Binding a glyoxalase-family protein with a minibinder

The surface this binder covers is made of two helical stretches, a loop running out of one of them, and the end of a nearby strand. Much of it is nonpolar, with some polar side chains and exposed backbone. It belongs to a glyoxalase/fosfomycin resistance/dioxygenase domain-containing protein from Robiginitomaculaceae. All structures and binding effects described here are computed, not measured.

The target sequence: MHGLRLNQVTLGAIDFAASVLFYQNLGLKLIVDSAPRYARFEFPASAEVSDPATLSLHGVEAGWTAPADWPLIYFEVDDVAEFLTDAGIVPLASPEMKSYLWEEADILDPSGNKIRIFKAGAARRFPPWRID

The starting minibinder, 94 residues long: GSSLGERTVDFEHRGKLYRLTVSEDDLRVVNLDDPSEPLTTKKIIFYAQYAAMARSGLAYFPYMNTETEEGRRELARAILEALRRAREEEERRR

Modelled complex:
Amino acid sequence: MHGLRLNQVTLGAIDFAASVLFYQNLGLKLIVDSAPRYARFEFPASAEVSDPATLSLHGVEAGWTAPADWPLIYFEVDDVAEFLTDAGIVPLASPEMKSYLWEEADILDPSGNKIRIFKAGAARRFPPWRID
Amino acid sequence: GSSLGERTVDFEHRGKLYRLTVSEDDLRVVNLDDPSEPLTTKKIIFYAQYAAMARSGLAYFPYMNTETEEGRRELARAILEALRRAREEEERRR
């Protein structure tokens, strides 16, 4: 086994301080602070996760624009509407249950990065149509 | 009270009826179907933005640091302005 893991996403941050506060408000833990050029966060861990995923911010100029469609970044939560209400963030459209058994809603961070908040639970890895 | 800067808006979210009261110095939300529902500051911020967006047709509000009192005042002002514009637009379409 080669130990390949998806571990980090990097996003541009125009207003760096606002972006740091935004991700802390989502519950990420700031673990590297090199403002205004760079910051790194850990996602919340559980007792079962010893190596949580990370997110980093790279400071960019005001003329920078976030990609509109792809890559699409997904953050999983236990309840989409409750998470967003608790965070004080209104999504671009109301949470919607999809035919593939995921509930989803998209948000924008302060720099225009789109993030899809979703709940899939067991269906994320073990949908009824899993090929193995 | 005051005719200067206070607005009251009733709105529905996920089948529940809520009331927003907003002025430059005050941002309150109550669940009219269950007035005892505890609402955190962040939930109040969510519902206030939601109500304003529903009434005005705005897609989002600019980010503001609502952990500070100044940021909450900025949000209240933005909400008041959005509601004012929506009311003027409704009056023009009549």
């Amino acid at each position: 086994m080669h130990g390949l893991r998806l571990n980090q996403v990097t996003l541009g941050a125009i207003d760096f301080a606002a972006s740091v506060l935004f991700y802390q408000n989502l519950g990420l833990k700031l673990i590297v602070d090199s403002a205004p050029r760079y910051a790194r966060f850990e996602f919340p861990a559980s007792a079962e996760v010893s190596d949580p995923a990370t997110l980093s911010l790279h400071g960019v100029e005001a003329g920078w624009t976030a990609p509109a469609d792809w890559p699409l970044i997904y953050f999983e939560v236990d309840d989409v509407a409750e998470f967003l209400t608790d965070a004080g963030i209104v999504p671009l459209a109301s949470p919607e249950m999809k035919s593939y058994l995921w509930e989803e809603a998209d948000i924008l961070d302060p720099s225009g990065n789109k993030i899809r908040i979703f709940k899939a639970g067991a269906a994320r890895r073990f949908p009824p149509w899993r090929i193995d | 009270g005051s005719s200067l800067g206070e607005r009251t808006v009733d709105f529905e979210h996920r089948g529940k009826l809520y009331r927003l009261t907003v002025s430059e110095d005050d941002l309150r939300v109550v669940n009219l179907d269950d007035p005892s529902e505890p609402l955190t500051t962040k939930k109040i911020i969510f519902y206030a933005q939601y109500a304003a967006m529903a009434r005005s047709g705005l897609a989002y509000f600019p980010y503001m640091n609502t952990e500070t009192e100044e940021g909450r005042r900025e949000l209240a002002r933005a909400i008041l302005e959005a509601l004012r514009r929506a009311r003027e637009e409704e009056e023009r379409r009549r």

The binder's first helix lies along target residues Leu84 to Val90, and the loop after it reaches the target helix bearing Ala18, Leu21 and Phe22. Each mutant is made from the running best, initially the starting design. Mutated residues always belong to the binder, and the residues they touch to the target.

We begin with Tyr50 to Ile together with Tyr63 to Arg. Tyr50 rests on Val90, and Tyr63 on Ala18, Phe22 and Pro110. The predicted outcome is a greatly destabilized complex. The mutant cannot be placed reliably on the target. Losing aromatic cover over nonpolar surface is a plausible cause, but we cannot separate the two mutations.

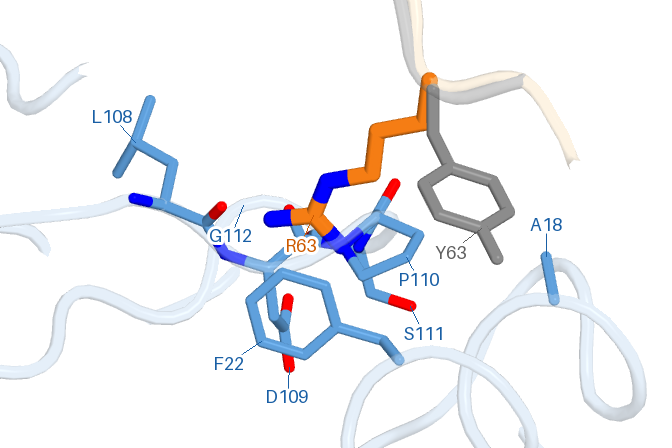
Tyr63 to Arg, laid onto the earlier pose near target Ala18, Phe22 and Pro110, with the old side chain gray, the new one orange and target residues blue. These views use one predicted model apiece and draw its polar contacts as dashes; some don't hold up in repeat predictions, and the text doesn't count them.

Next is Phe46 to Leu. The phenyl ring sits among Leu84, Thr85, Gly88, Ile89 and Val90, where the target helix turns into loop. According to the structural model, this mutation sharply decreases binding. No dependable bound arrangement emerges. Leucine is also hydrophobic, so the ring's size and flat shape probably matter.

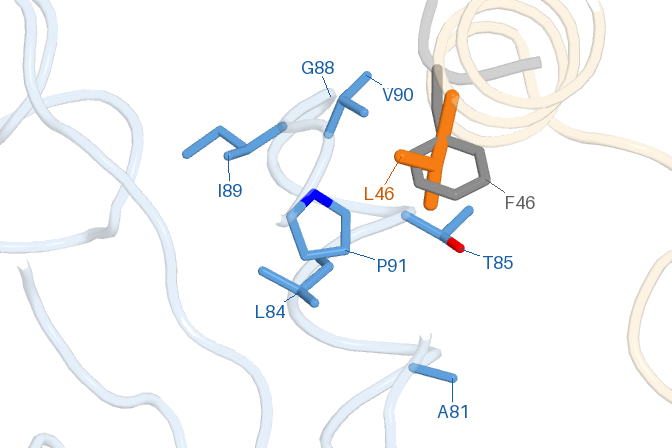
Phe46 to Leu, with target Leu84, Thr85, Ile89 and Val90.

Phe46 to Tyr adds a hydroxyl to that same ring. This mutant is predicted to be a far worse binder than the running best. Its position on the target is again uncertain. The site may have neither room nor a hydrogen-bonding partner for the hydroxyl.

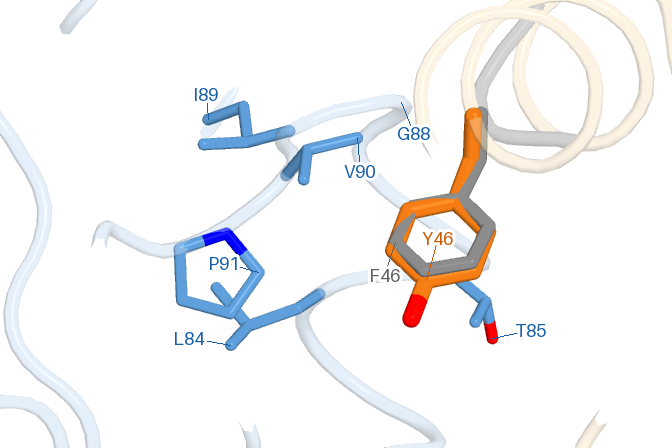
Phe46 to Tyr, with target Leu84, Thr85, Ile89 and Val90.

Ile45 to Val shortens a helix residue that only grazes Gly88. The mutant is a stronger binder in the model, and becomes the running best. Valine also just grazes Gly88, so the contacts do not explain the gain.

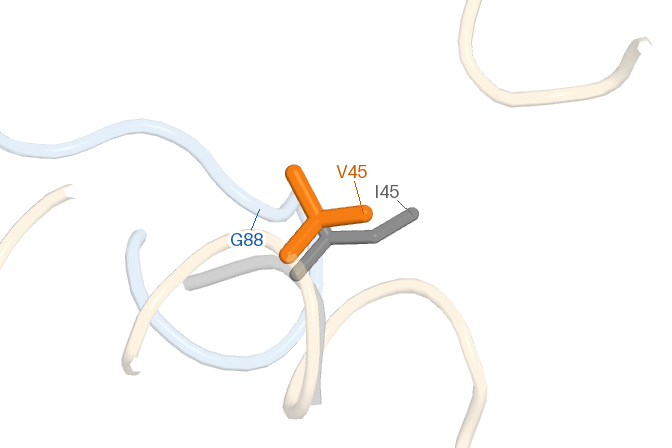
Ile45 to Val, beside target Gly88.

Tyr63 to Trp enlarges a loop residue that, in the running best, touches Phe22 and Pro110. The computed outcome is a more stable complex, and the mutation is carried forward. Tryptophan leaves Pro110 and lies across Ala18, Leu21 and Phe22. Elsewhere, binder Lys43 now packs against Asp86, and Val45 against Gly88. The broader ring probably covers the nonpolar face of the target helix more fully.

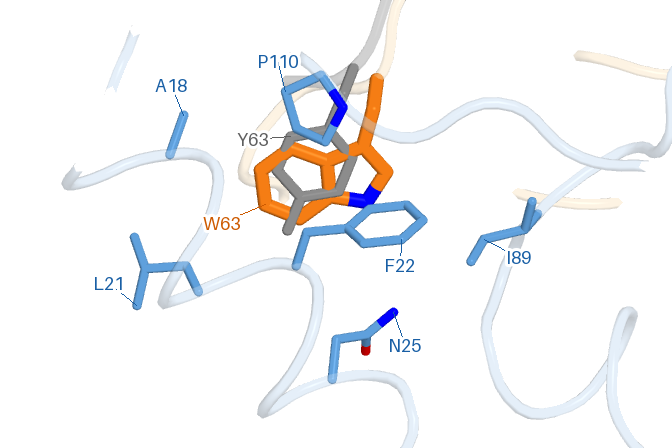
Tyr63 to Trp, with target Ala18, Leu21, Phe22 and Pro110.

Ala54 to Glu, in the first helix, comes with Ile79 to Val, in the second. Neither original residue has a steady contact with the target. According to the model, the pair increases binding, and both join the running best. The new residues make no steady contact either, which leaves the gain unexplained and each mutation's share unknown.

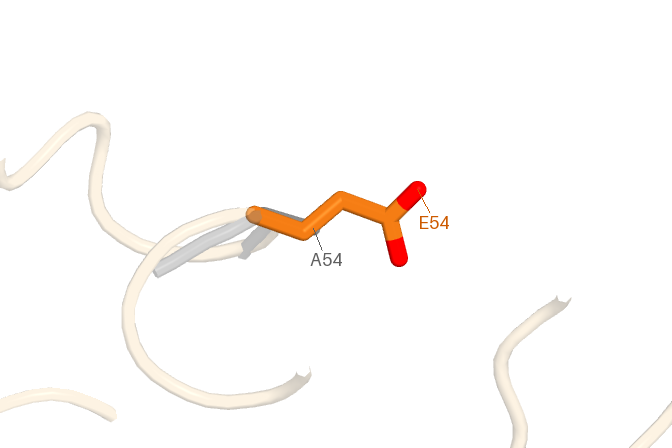
Ala54 to Glu, with no target residue near enough to draw.

Val45 to Thr swaps a methyl for a hydroxyl in the side chain resting on Gly88. The mutant is expected to bind about as well as the running best, which keeps valine. Threonine only brushes Gly88. Binder Gln49 loses its hydrogen bond to the Gly88 backbone and Asn65 leaves Leu21, while Trp63 picks up Asn25 and Ile89. These changes may roughly cancel.

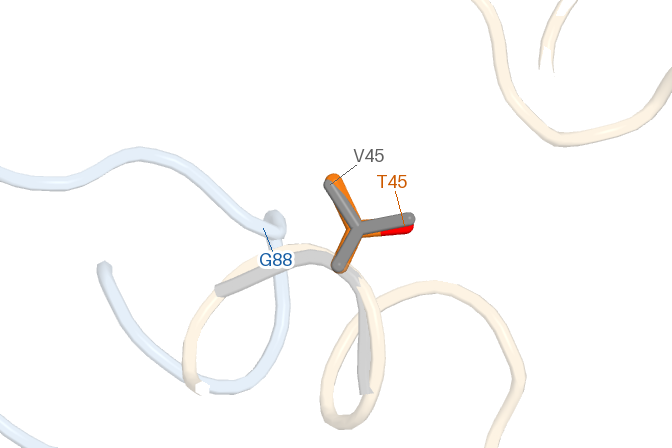
Val45 to Thr, beside target Gly88.

Arg14 to Trp alters a loop residue that lies against Ala81. This mutant is a weaker binder than the running best in the prediction. Tryptophan still reaches Ala81, but binder Lys43 loses its packing against Asp86. The rigid ring finds no new partner and may shift how the binder sits.

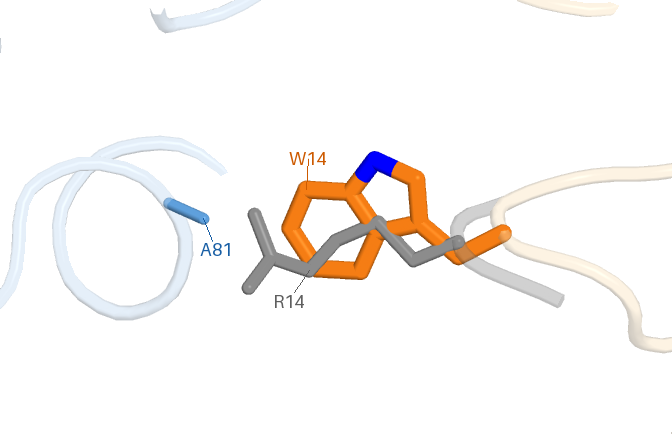
Arg14 to Trp, beside target Ala81.

Phe46 to Gln returns us to the ring lodged between Leu84 and Val90. The predicted outcome is a much less stable complex. There is no trustworthy pose from which to read contacts. A flexible polar amide presumably cannot fill the site as a phenyl ring does, and it is costly to remove from water.

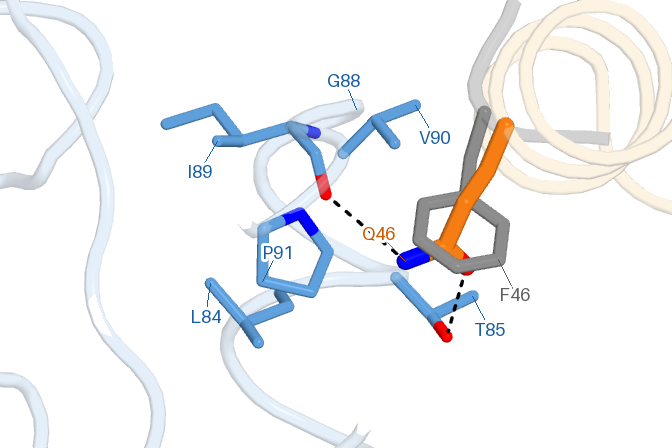
Phe46 to Gln, with target Leu84, Thr85, Ile89 and Val90.

Now consider Lys43 to Gln. The lysine lies against Asp86 and forms a salt bridge with it. According to the model, binding is essentially unaffected, and lysine stays. Glutamine hydrogen-bonds to Asp86 and touches Thr85, which binder Tyr47 now also contacts. A neutral hydrogen bond with added packing can apparently stand in for the charge pair.

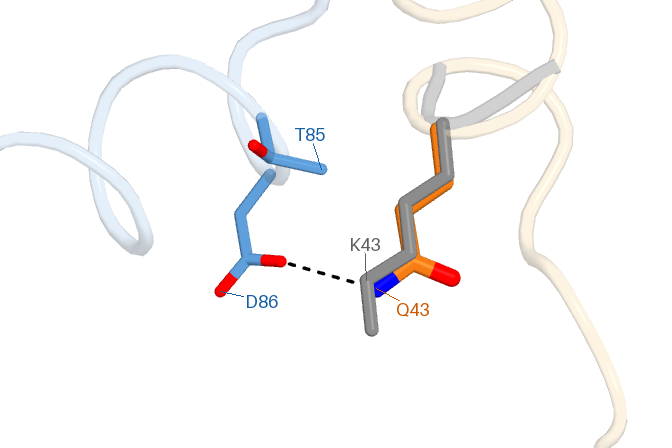
Lys43 to Gln, with target Thr85 and Asp86.

Met53 to Arg is combined with Trp63 to Tyr. Met53 rests on Val90, and Trp63 on Ala18, Leu21 and Phe22. The mutant is computed to be a worse binder than the running best. Arginine keeps the Val90 contact and hydrogen-bonds to the backbone of Pro91 and Leu92. Tyrosine trades Leu21 for Pro110, and binder Lys43 loses its packing against Asp86. Undoing the earlier tryptophan gain could account for the decline. Arginine's own effect is unknown, but its new hydrogen bonds do not make up the difference.

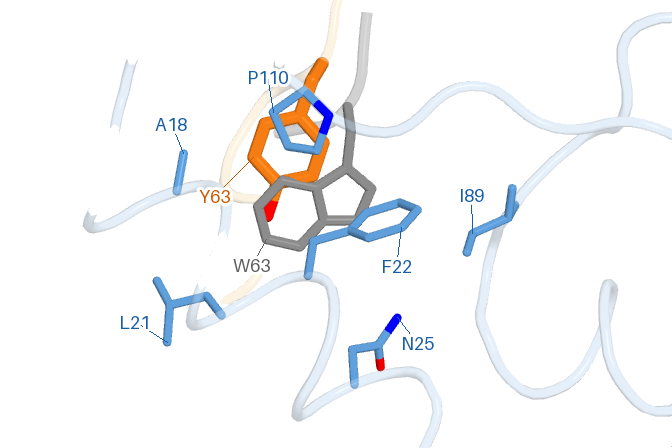
Trp63 to Tyr, with target Ala18, Leu21, Phe22 and Pro110.

Lys42 to Ile is paired with Phe46 to Glu. Lys42 spans both target helices, hydrogen-bonding to Asn25 and touching Asp86 and Ala87, while Phe46 occupies its site by Leu84 and Ile89. This mutant is predicted to be a far weaker binder than the running best. It has no reliable placement. A charge at position 46 could well be enough, given the other replacements there, though losing the lysine may contribute.

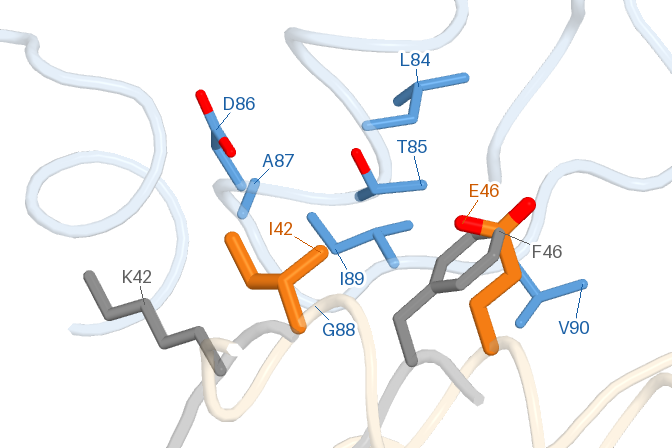
Phe46 to Glu and Lys42 to Ile, laid onto the earlier pose beside target Leu84 through Val90.

Tyr60 to Glu and Asn65 to Leu both fall in the loop after the first helix. Tyr60 packs against Leu92 and Leu108 in the running best, and Asn65 against Leu21. The computed outcome is a strongly destabilized complex. Glutamate hardly reaches Leu92 and Leu108, Leu65 keeps the Leu21 contact, and binder Gln49 loses its backbone hydrogen bond. Putting a carboxylate in place of a ring beside leucines is a likely cost, though neither mutation is tested alone.

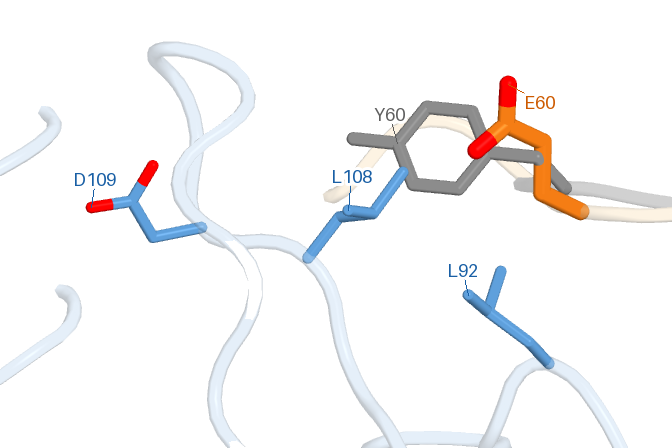
Tyr60 to Glu, with target Leu92, Leu108 and Asp109.

Ala59 to Phe enlarges a loop residue in only glancing contact with Leu92. According to the model, it greatly decreases binding. The ring gains no firmer contact, while binder Lys43 loses its packing against Asp86 and Gln49 its hydrogen bond to Gly88. The added bulk may distort the loop and unseat the helix.

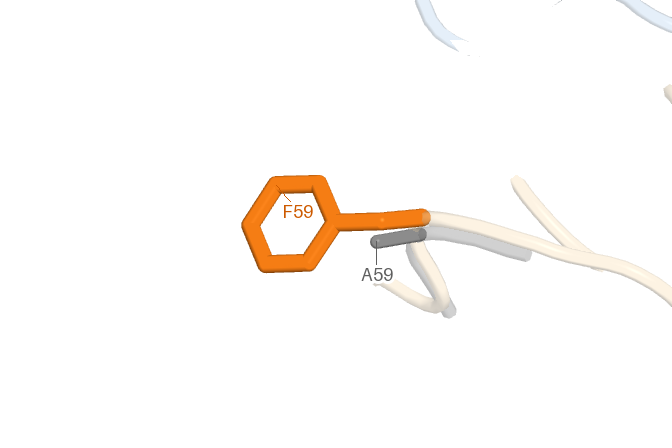
Ala59 to Phe, with no target residue near enough to draw.

Gln49 to Met replaces the amide that hydrogen-bonds to the Gly88 backbone. The mutant is expected to be a worse binder than the running best. Methionine settles against Val90 instead. That nonpolar contact apparently does not repay the loss of a partner for the target's backbone.

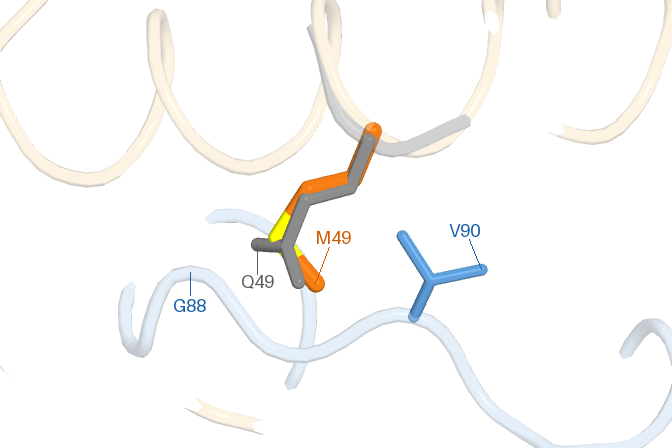
Gln49 to Met, with target Gly88 and Val90.

Val45 to Leu lengthens the side chain against Gly88 and moves its branch point outward. The mutant is a weaker binder than the running best in the model. Leucine holds no steady target contact. Since valine and threonine fare alike, and both isoleucine and leucine trail valine, compactness seems to matter more here than hydrophobicity.

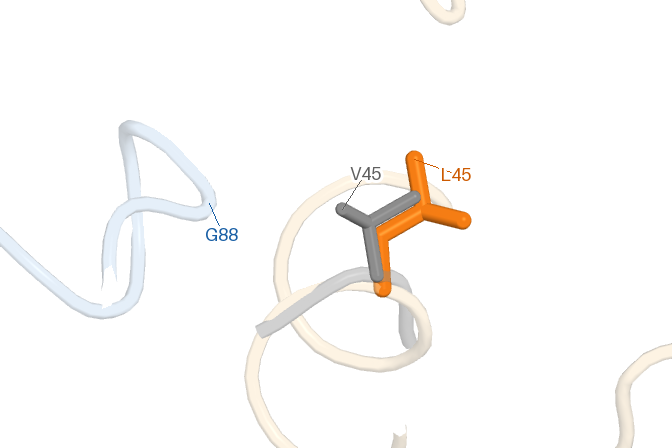
Val45 to Leu, beside target Gly88.

The overall best design carries Ile45 to Val, Ala54 to Glu, Tyr63 to Trp and Ile79 to Val. It is predicted to bind far better than the start, and its interface is modelled with confidence.

Its sequence: GSSLGERTVDFEHRGKLYRLTVSEDDLRVVNLDDPSEPLTTKKIVFYAQYAAMERSGLAYFPWMNTETEEGRRELARAVLEALRRAREEEERRR

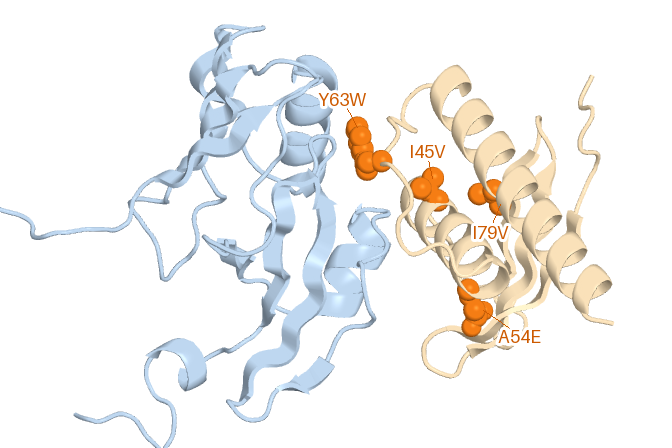
The final complex, with the target pale blue, the binder pale orange and side chains that differ from the start as orange spheres.

What does this target want from a binder? The predictions most clearly favor phenylalanine at binder position 46, set against target Leu84 to Val90. Around it they favor a compact branched residue at 45, a glutamine at 49 to bond with the Gly88 backbone, and lysine or glutamine at 43 to partner Asp86. In the loop they favor tryptophan at 63, across Ala18, Leu21 and Phe22, and a small residue at 59. The best design also has Lys42, Tyr50, Met53, Tyr60 and Asn65 at the interface, and Glu54 and Val79 outside it, though the evidence for these comes only from paired mutations.

The predictions argue against aliphatic or polar replacements at 46, even tyrosine, against longer side chains at 45, and against bulky rings at 14 or 59. They also discourage trading the hydrogen bond at 49 for nonpolar contact and, less certainly, replacing the aromatics at 60 and 63 with charged residues.